The target was an antibiotic biosynthesis monooxygenase from Bacillales.

Target sequence: MESIVITAILKPKENMADQLLTELNKVLEASRAEAGCLNYVLHQSIEDDTFVLHETWKDKGALESHVASQHYQEYRANTADLVARREVFKLKTV

The binder was a nanobody with this starting sequence: QVQLQESGGGLVQAGGSLRLSCAASGNTFSLDDMGWYRQAPGKEREFVAAILWSDKTIYADSVKGRFTISRDNAKNTVYLQMNSLKPEDTAVYYCASEEDNYWGQGTQVTVSS

Structure prediction before any mutation:
Amino acid sequence: MESIVITAILKPKENMADQLLTELNKVLEASRAEAGCLNYVLHQSIEDDTFVLHETWKDKGALESHVASQHYQEYRANTADLVARREVFKLKTV
Amino acid sequence: QVQLQESGGGLVQAGGSLRLSCAASGNTFSLDDMGWYRQAPGKEREFVAAILWSDKTIYADSVKGRFTISRDNAKNTVYLQMNSLKPEDTAVYYCASEEDNYWGQGTQVTVSS
């Protein structure tokens, strides 16, 4: 079983960075509590208001459970109007 | 870049059915996980259904057994079959990618009692 690494890059809409951070902290706390979550770290750029999530999930089933969770679904719904750009990379280690 | 366009909304009586479509155009190569969300007037947007890269499907509890998500990769289209509709299903329905920030403009579904 190979772990799945996620990098998510989120650029907030103008004046939405604080609201976006609030939602990201909620999903971060809940995601770290998932049994299949090996790592879940939130960063903000030192040069602008861009946020970066680094996540590691035990396997495909763990990532699927995360996407199915109430906290993930709420995070997507609640951030829909806060984010100007979001890019998500599903990665394996080479 | 990707554009998502929802269609198939409308007015239906309670107990009826509608099928929503989400057509993707542009560089759609990266669209693996797709979802449907909805927003009723005065309420926060909420999750409805998703279909993952493995074709696994996920549903909100409020729609399980009534709604079915599917996709046709040859047409770059995701579907939401909505059966046994209730007035509380009334909302604007949005198609979204989970990998990027692509959202459709929404399609109105109105369920009359």

The target site combined a helical surface, including Glu64, Val67 and Arg76, with strand residues such as Arg86, Val88 and Lys90. The nanobody's framework and CDR2 lay against the helices, while CDR3 reached the strand. Numbering is sequential along each chain rather than by an antibody scheme, and residues below belong to the binder unless marked as the target's. All structures and changes in binding were predicted by computation, not observed in experiments.

## Design 1: D32F and S97A

Asp32 grazed target Lys90, and Ser97 made a backbone hydrogen bond with target Arg76. The design was predicted to bind far worse than the start, the first baseline. No reliable pose emerged, leaving the cause unclear.

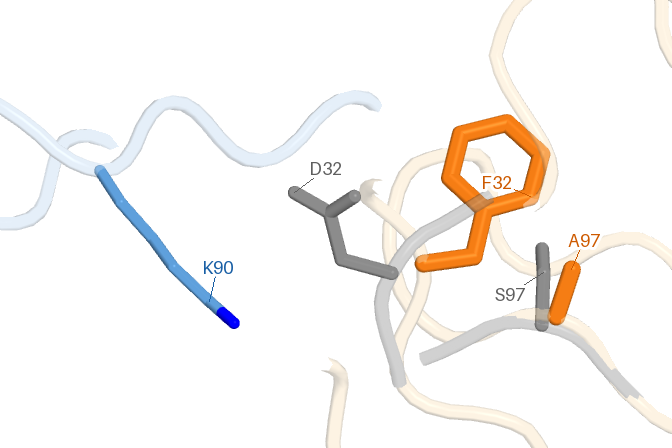
S97A and D32F overlaid on the earlier pose, with old side chains gray, new ones orange and target Lys90 blue. These views use one predicted model apiece and draw its polar contacts as dashes; the text goes by what most predictions agree on, which may be fewer bonds.

## Design 2: I58Y and E98W

Ile58 rested against target Val67 and Ala68, while Glu98 formed a salt bridge with target Arg76. The edits were computed to be unfavorable. The binder could not be placed confidently, perhaps because the aromatic rings crowded the helices.

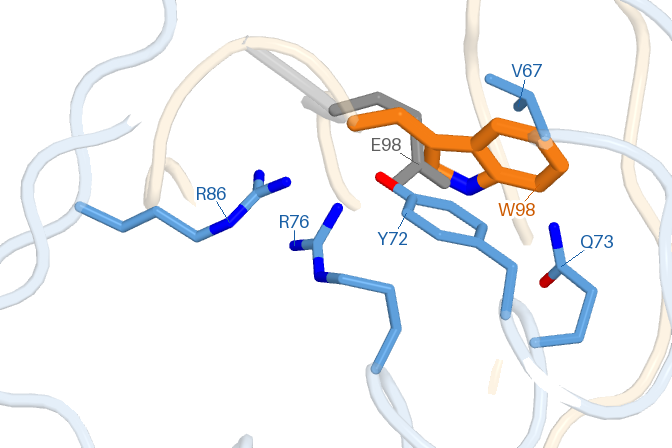
E98W with target Val67, Tyr72, Arg76 and Arg86.

## Design 3: N101Q

Asn101 hydrogen-bonded to the backbone of target Val83 and Arg86. Lengthening it was predicted to be harmless, and the baseline stayed. Gln101 kept both bonds and added one to target Ala80, suggesting that either amide suited this spot.

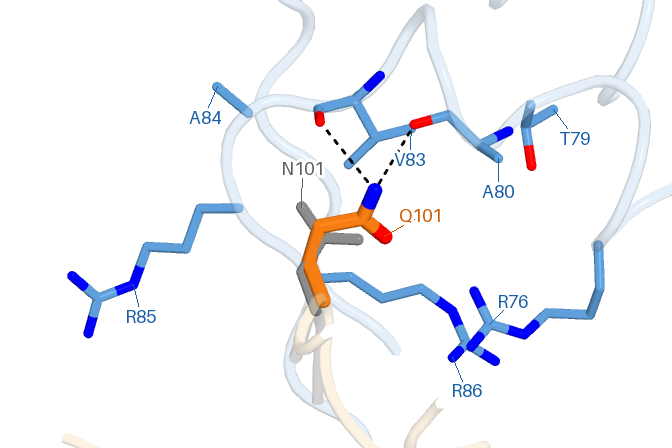
N101Q with target Ala80, Val83 and Arg86.

## Design 4: W53D and E98L

Trp53 leaned on target Lys60, and Glu98 paired with target Arg76. Predicted binding hardly changed, and neither edit was kept. Asp53 made no lasting contact, while Leu98 met target Val67 and formed backbone hydrogen bonds with target Tyr72 and Arg76. Gains may have offset losses.

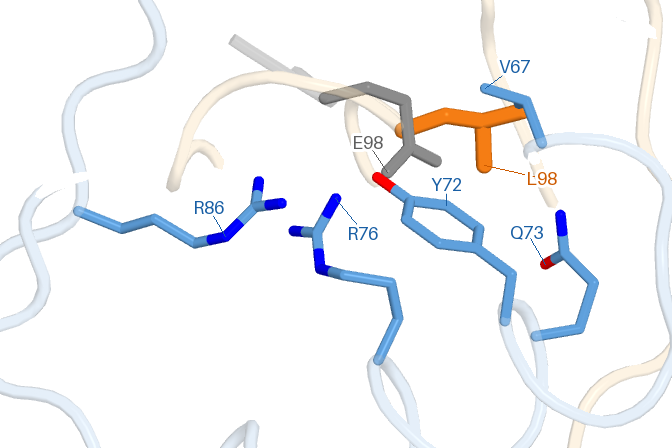
E98L with target Val67, Tyr72 and Arg76.

## Design 5: S54R and I58L

Ser54 hydrogen-bonded to target Glu64, and Ile58 covered target Val67 and Ala68. The pair was predicted to weaken binding greatly. The pose became uncertain; possibly CDR2 could not accommodate the long arginine or leucine's different branching.

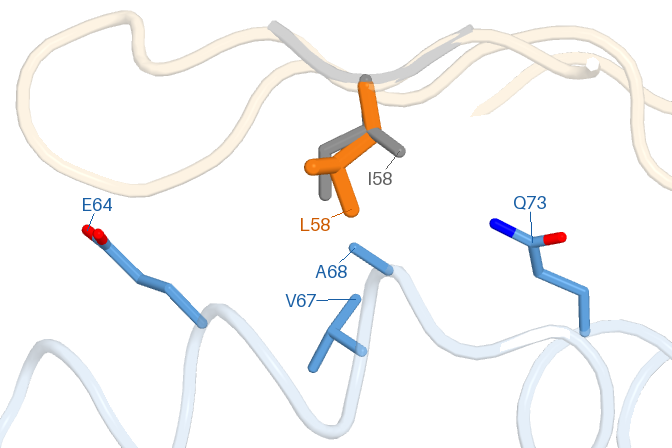
I58L overlaid on the earlier pose, with target Glu64, Val67 and Ala68.

## Design 6: D33S

Asp33 in CDR1 formed a salt bridge with target Lys90. With serine there, the design was predicted to bind far better and became the baseline. Ser33 had no persistent contact, but Asp32 took over the bridge, and Trp53 gained packing and a hydrogen bond with target Glu64. Removing one of two adjacent negative charges may have let the loops settle better, despite two lost CDR3 hydrogen bonds.

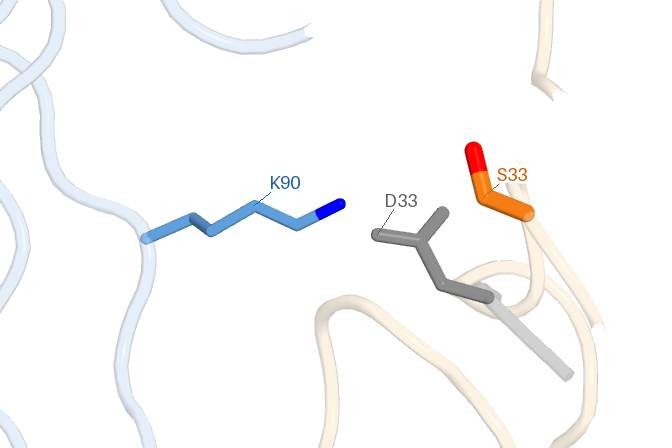
D33S with target Lys90.

## Design 7: D100Y

Asp100 in CDR3 only brushed target Val88. The edit was predicted to be harmful. Tyr100 packed against that valine and made backbone hydrogen bonds with target Arg76 and Arg86, so the contacts did not explain the loss.

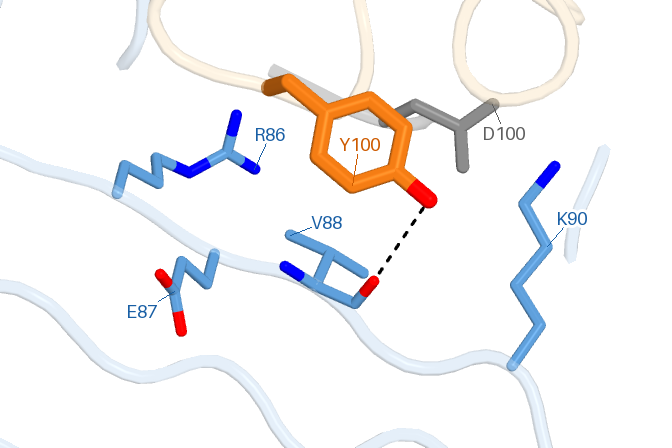
D100Y with target Arg86, Val88 and Lys90.

## Design 8: E99L

Glu99 touched target Val67 and formed a salt bridge with target Lys90. Leucine was computed to be neutral and was not adopted. It kept the valine contact, and CDR2 gained packing, which perhaps compensated for lost salt bridges at both positions 98 and 99.

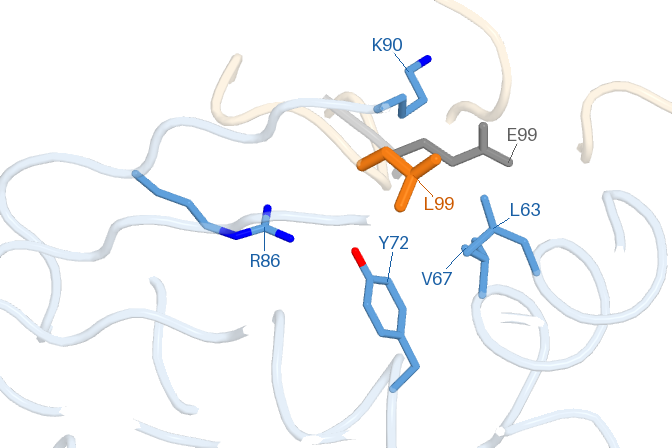
E99L with target Leu63, Val67 and Lys90.

## Design 9: K56R and N101Q

Lys56 had no stable partner, while Asn101 now hydrogen-bonded to target Arg76 and touched target Arg86. The edits were predicted to strengthen binding, and both entered the baseline. Arg56 grazed target Ala68, and Gln101 lay against target Arg86 and Glu87. Glu99 lost its salt bridge and sat near target Ile6 and the like-charged target Glu55. CDR3 repacking may have helped, but neither edit could be credited alone.

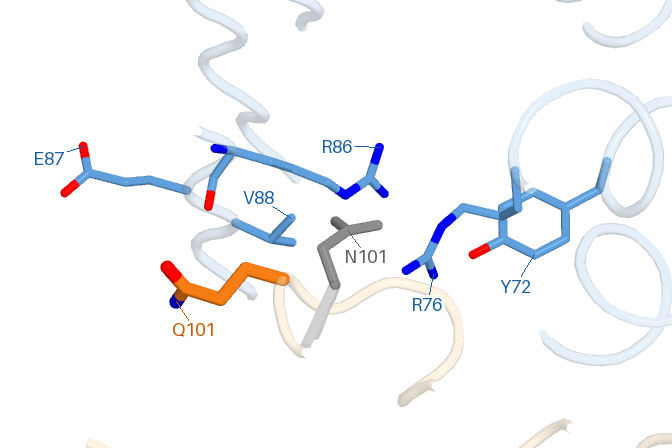
N101Q with target Arg76, Arg86 and Glu87.

## Design 10: E99L and D100Y

Glu99 lay among target Ile6, Leu63 and Tyr72, close to target Glu55, while Asp100 formed a salt bridge with target Lys90. The combination was computed to be favorable and became the baseline. Leu99 packed against target Leu63, Val88 and Lys90, and Tyr100 also met that valine. Leucine probably relieved charge repulsion in largely nonpolar surroundings. Neither edit had helped singly on the previous baseline, so context evidently mattered.

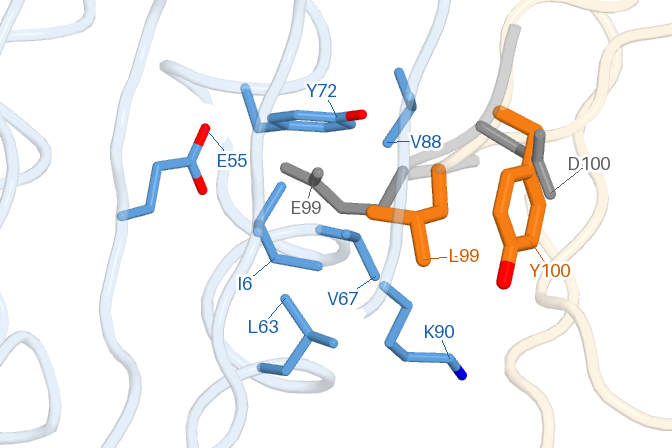
E99L and D100Y with target Glu55, Leu63, Val88 and Lys90.

## Design 11: Y100D

Tyr100 rested on target Val88. Restoring aspartate was predicted to weaken binding. Asp100 kept the backbone hydrogen bonds, but both it and Leu99 lost touch with the valine. Tyrosine may have supported a shared nonpolar patch, one unavailable beside Glu99 in design 7.

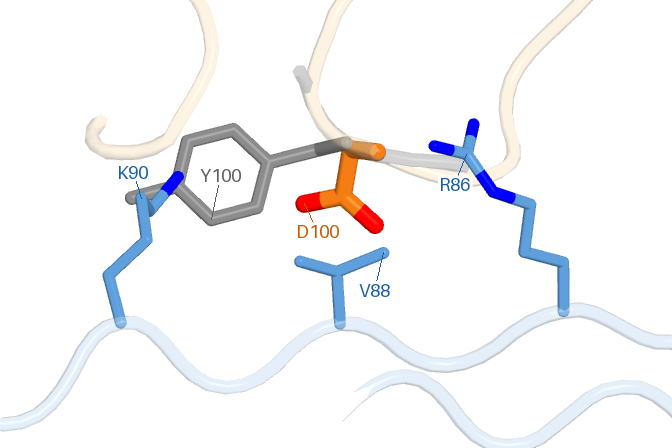
Y100D with target Arg86, Val88 and Lys90.

## Design 12: W53R

Trp53 spanned target Lys60, Leu63 and Glu64. Arginine was predicted to be very harmful, and no dependable pose was found. Since aspartate had been tolerated in design 4, albeit with another edit, repulsion from target Lys60 was a likelier cause than loss of the ring alone.

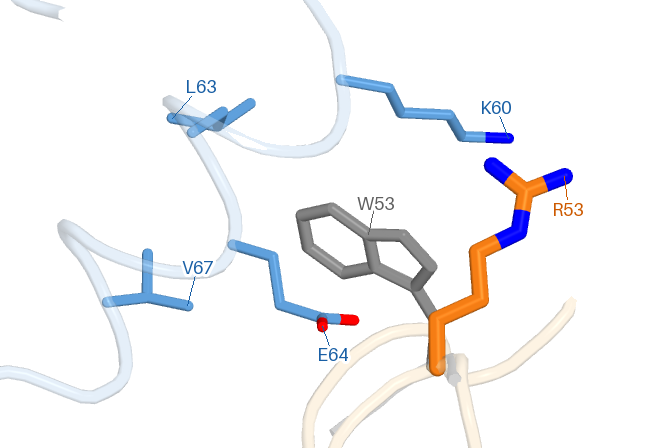
W53R overlaid on the earlier pose, with target Lys60, Leu63 and Glu64.

## Design 13: R56N and L99I

Arg56 skimmed target Ala68, and Leu99 contacted target Leu63, Val88 and Lys90. The design was predicted to bind about equally well, so the baseline stood. Asn56 remained peripheral, and Ile99 retained only target Leu63. New interactions, Glu98 with target Arg76 by salt bridge and Gln101 with target Tyr75, may have compensated.

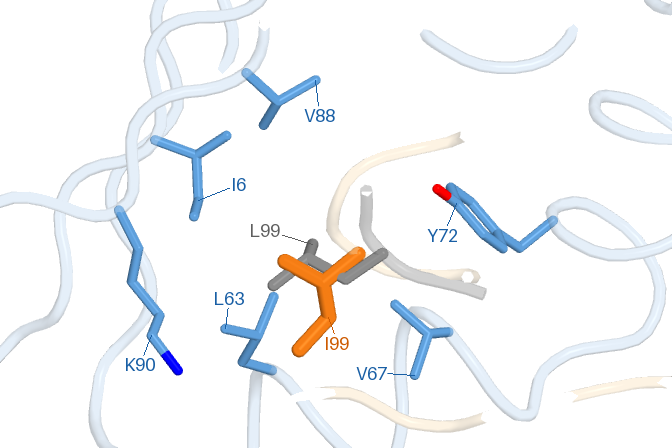
L99I with target Leu63, Val88 and Lys90.

## Design 14: L52P

Leu52 lay against target Glu64 and Ala68. Proline was computed to be unfavorable. It no longer reached the alanine, and Trp53 lost target Leu63, suggesting that the short, rigid ring disturbed CDR2 packing.

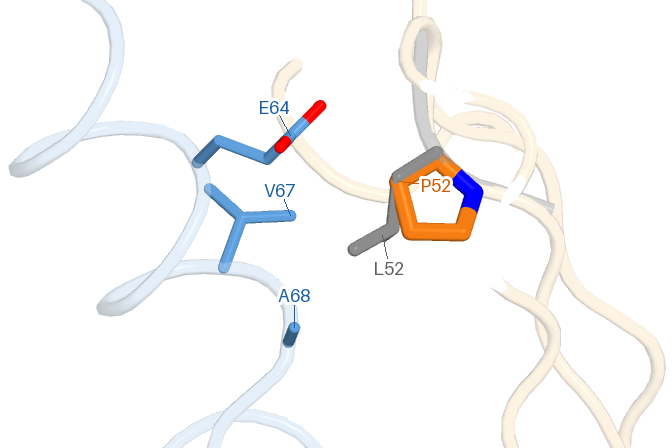
L52P with target Glu64, Val67 and Ala68.

## Design 15: L31D and S54V

Leu31 had no regular contact, whereas Ser54 hydrogen-bonded to target Glu64 through both side chain and backbone. The design was predicted to bind worse. Asp31 scarcely reached target Lys90, and Val54 touched the glutamate without those bonds. Their loss was a plausible cause, though not an isolated one.

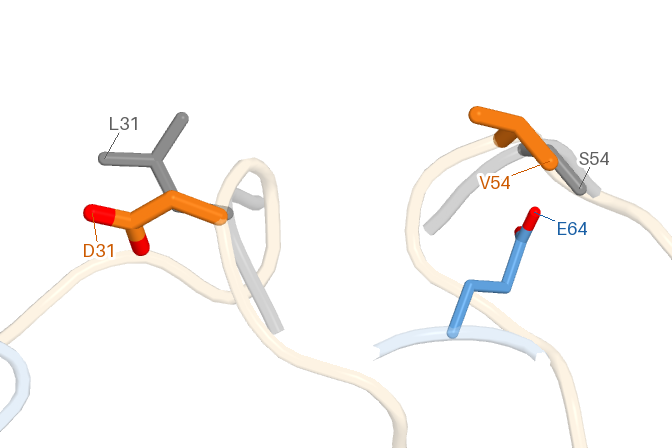
S54V and L31D with target Glu64.

## Design 16: S97Y and Y100W

Ser97 made a backbone hydrogen bond with target Arg76, and Tyr100 covered target Val88. Enlarging both was predicted to weaken binding sharply. Their backbone bonds survived, but Trp100 moved onto target Lys90, and both it and Leu99 lost the valine. The added bulk probably displaced the nonpolar patch.

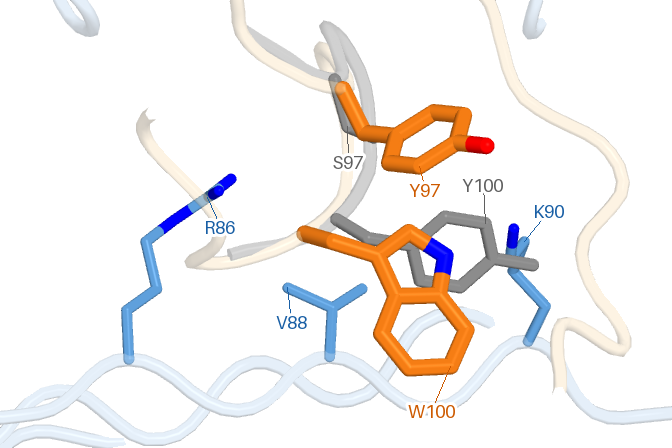
Y100W and S97Y with target Arg86, Val88 and Lys90.

## Design 17: S54H and R56Y

Ser54 bonded to target Glu64, while Arg56 lightly touched target Ala68. The pair was computed to be strongly unfavorable. No convincing pose resulted, perhaps because a ring could not replace the compact serine.

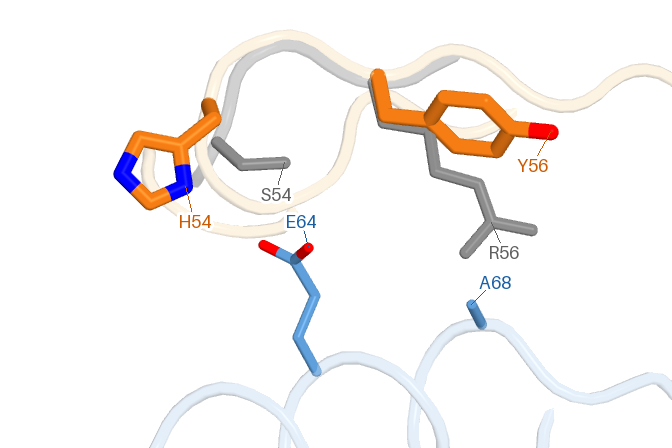
S54H and R56Y overlaid on the earlier pose, with target Glu64 and Ala68.

## What the predictions favored

Design 10 was the best overall. It carried D33S, K56R, E99L, D100Y and N101Q, had a confidently modelled interface, and was predicted to bind far better than the start.

Final sequence: QVQLQESGGGLVQAGGSLRLSCAASGNTFSLDSMGWYRQAPGKEREFVAAILWSDRTIYADSVKGRFTISRDNAKNTVYLQMNSLKPEDTAVYYCASELYQYWGQGTQVTVSS

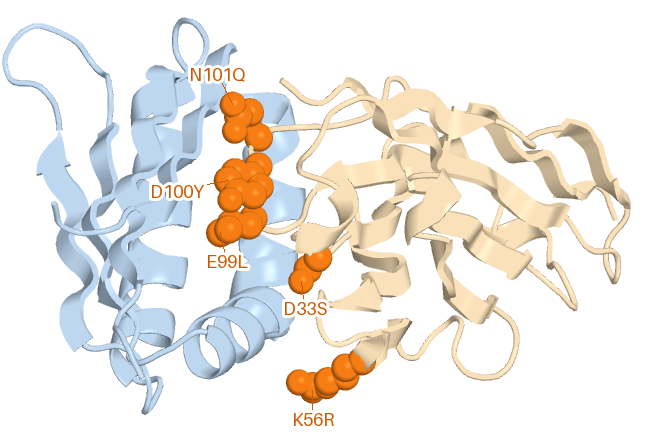
The final complex, with the target pale blue, the binder pale orange and changed side chains as orange spheres.

In CDR3, the predictions favored aliphatic Leu99 together with aromatic Tyr100, covering target Leu63 and Val88, supported by backbone hydrogen bonds to target Arg76 and Arg86. Isoleucine at 99 was tolerated alongside R56N. In CDR1, they preferred small, neutral Ser33 to aspartate, despite the latter's salt bridge.

Around target Glu64, they favored nonpolar Leu52, aromatic Trp53 and small, hydrogen-bonding Ser54, although that serine was never edited alone. Framework Tyr37, Arg45, Phe47 and Trp103 also contacted the helices but were never varied.

The predictions argued against arginine at 53, proline at 52 and tyrosine at 100 without its accompanying edits. Larger side chains at 32, 54 and 97, tryptophan at 98 and replacements of Ile58 also fared poorly, though only paired edits supported those warnings.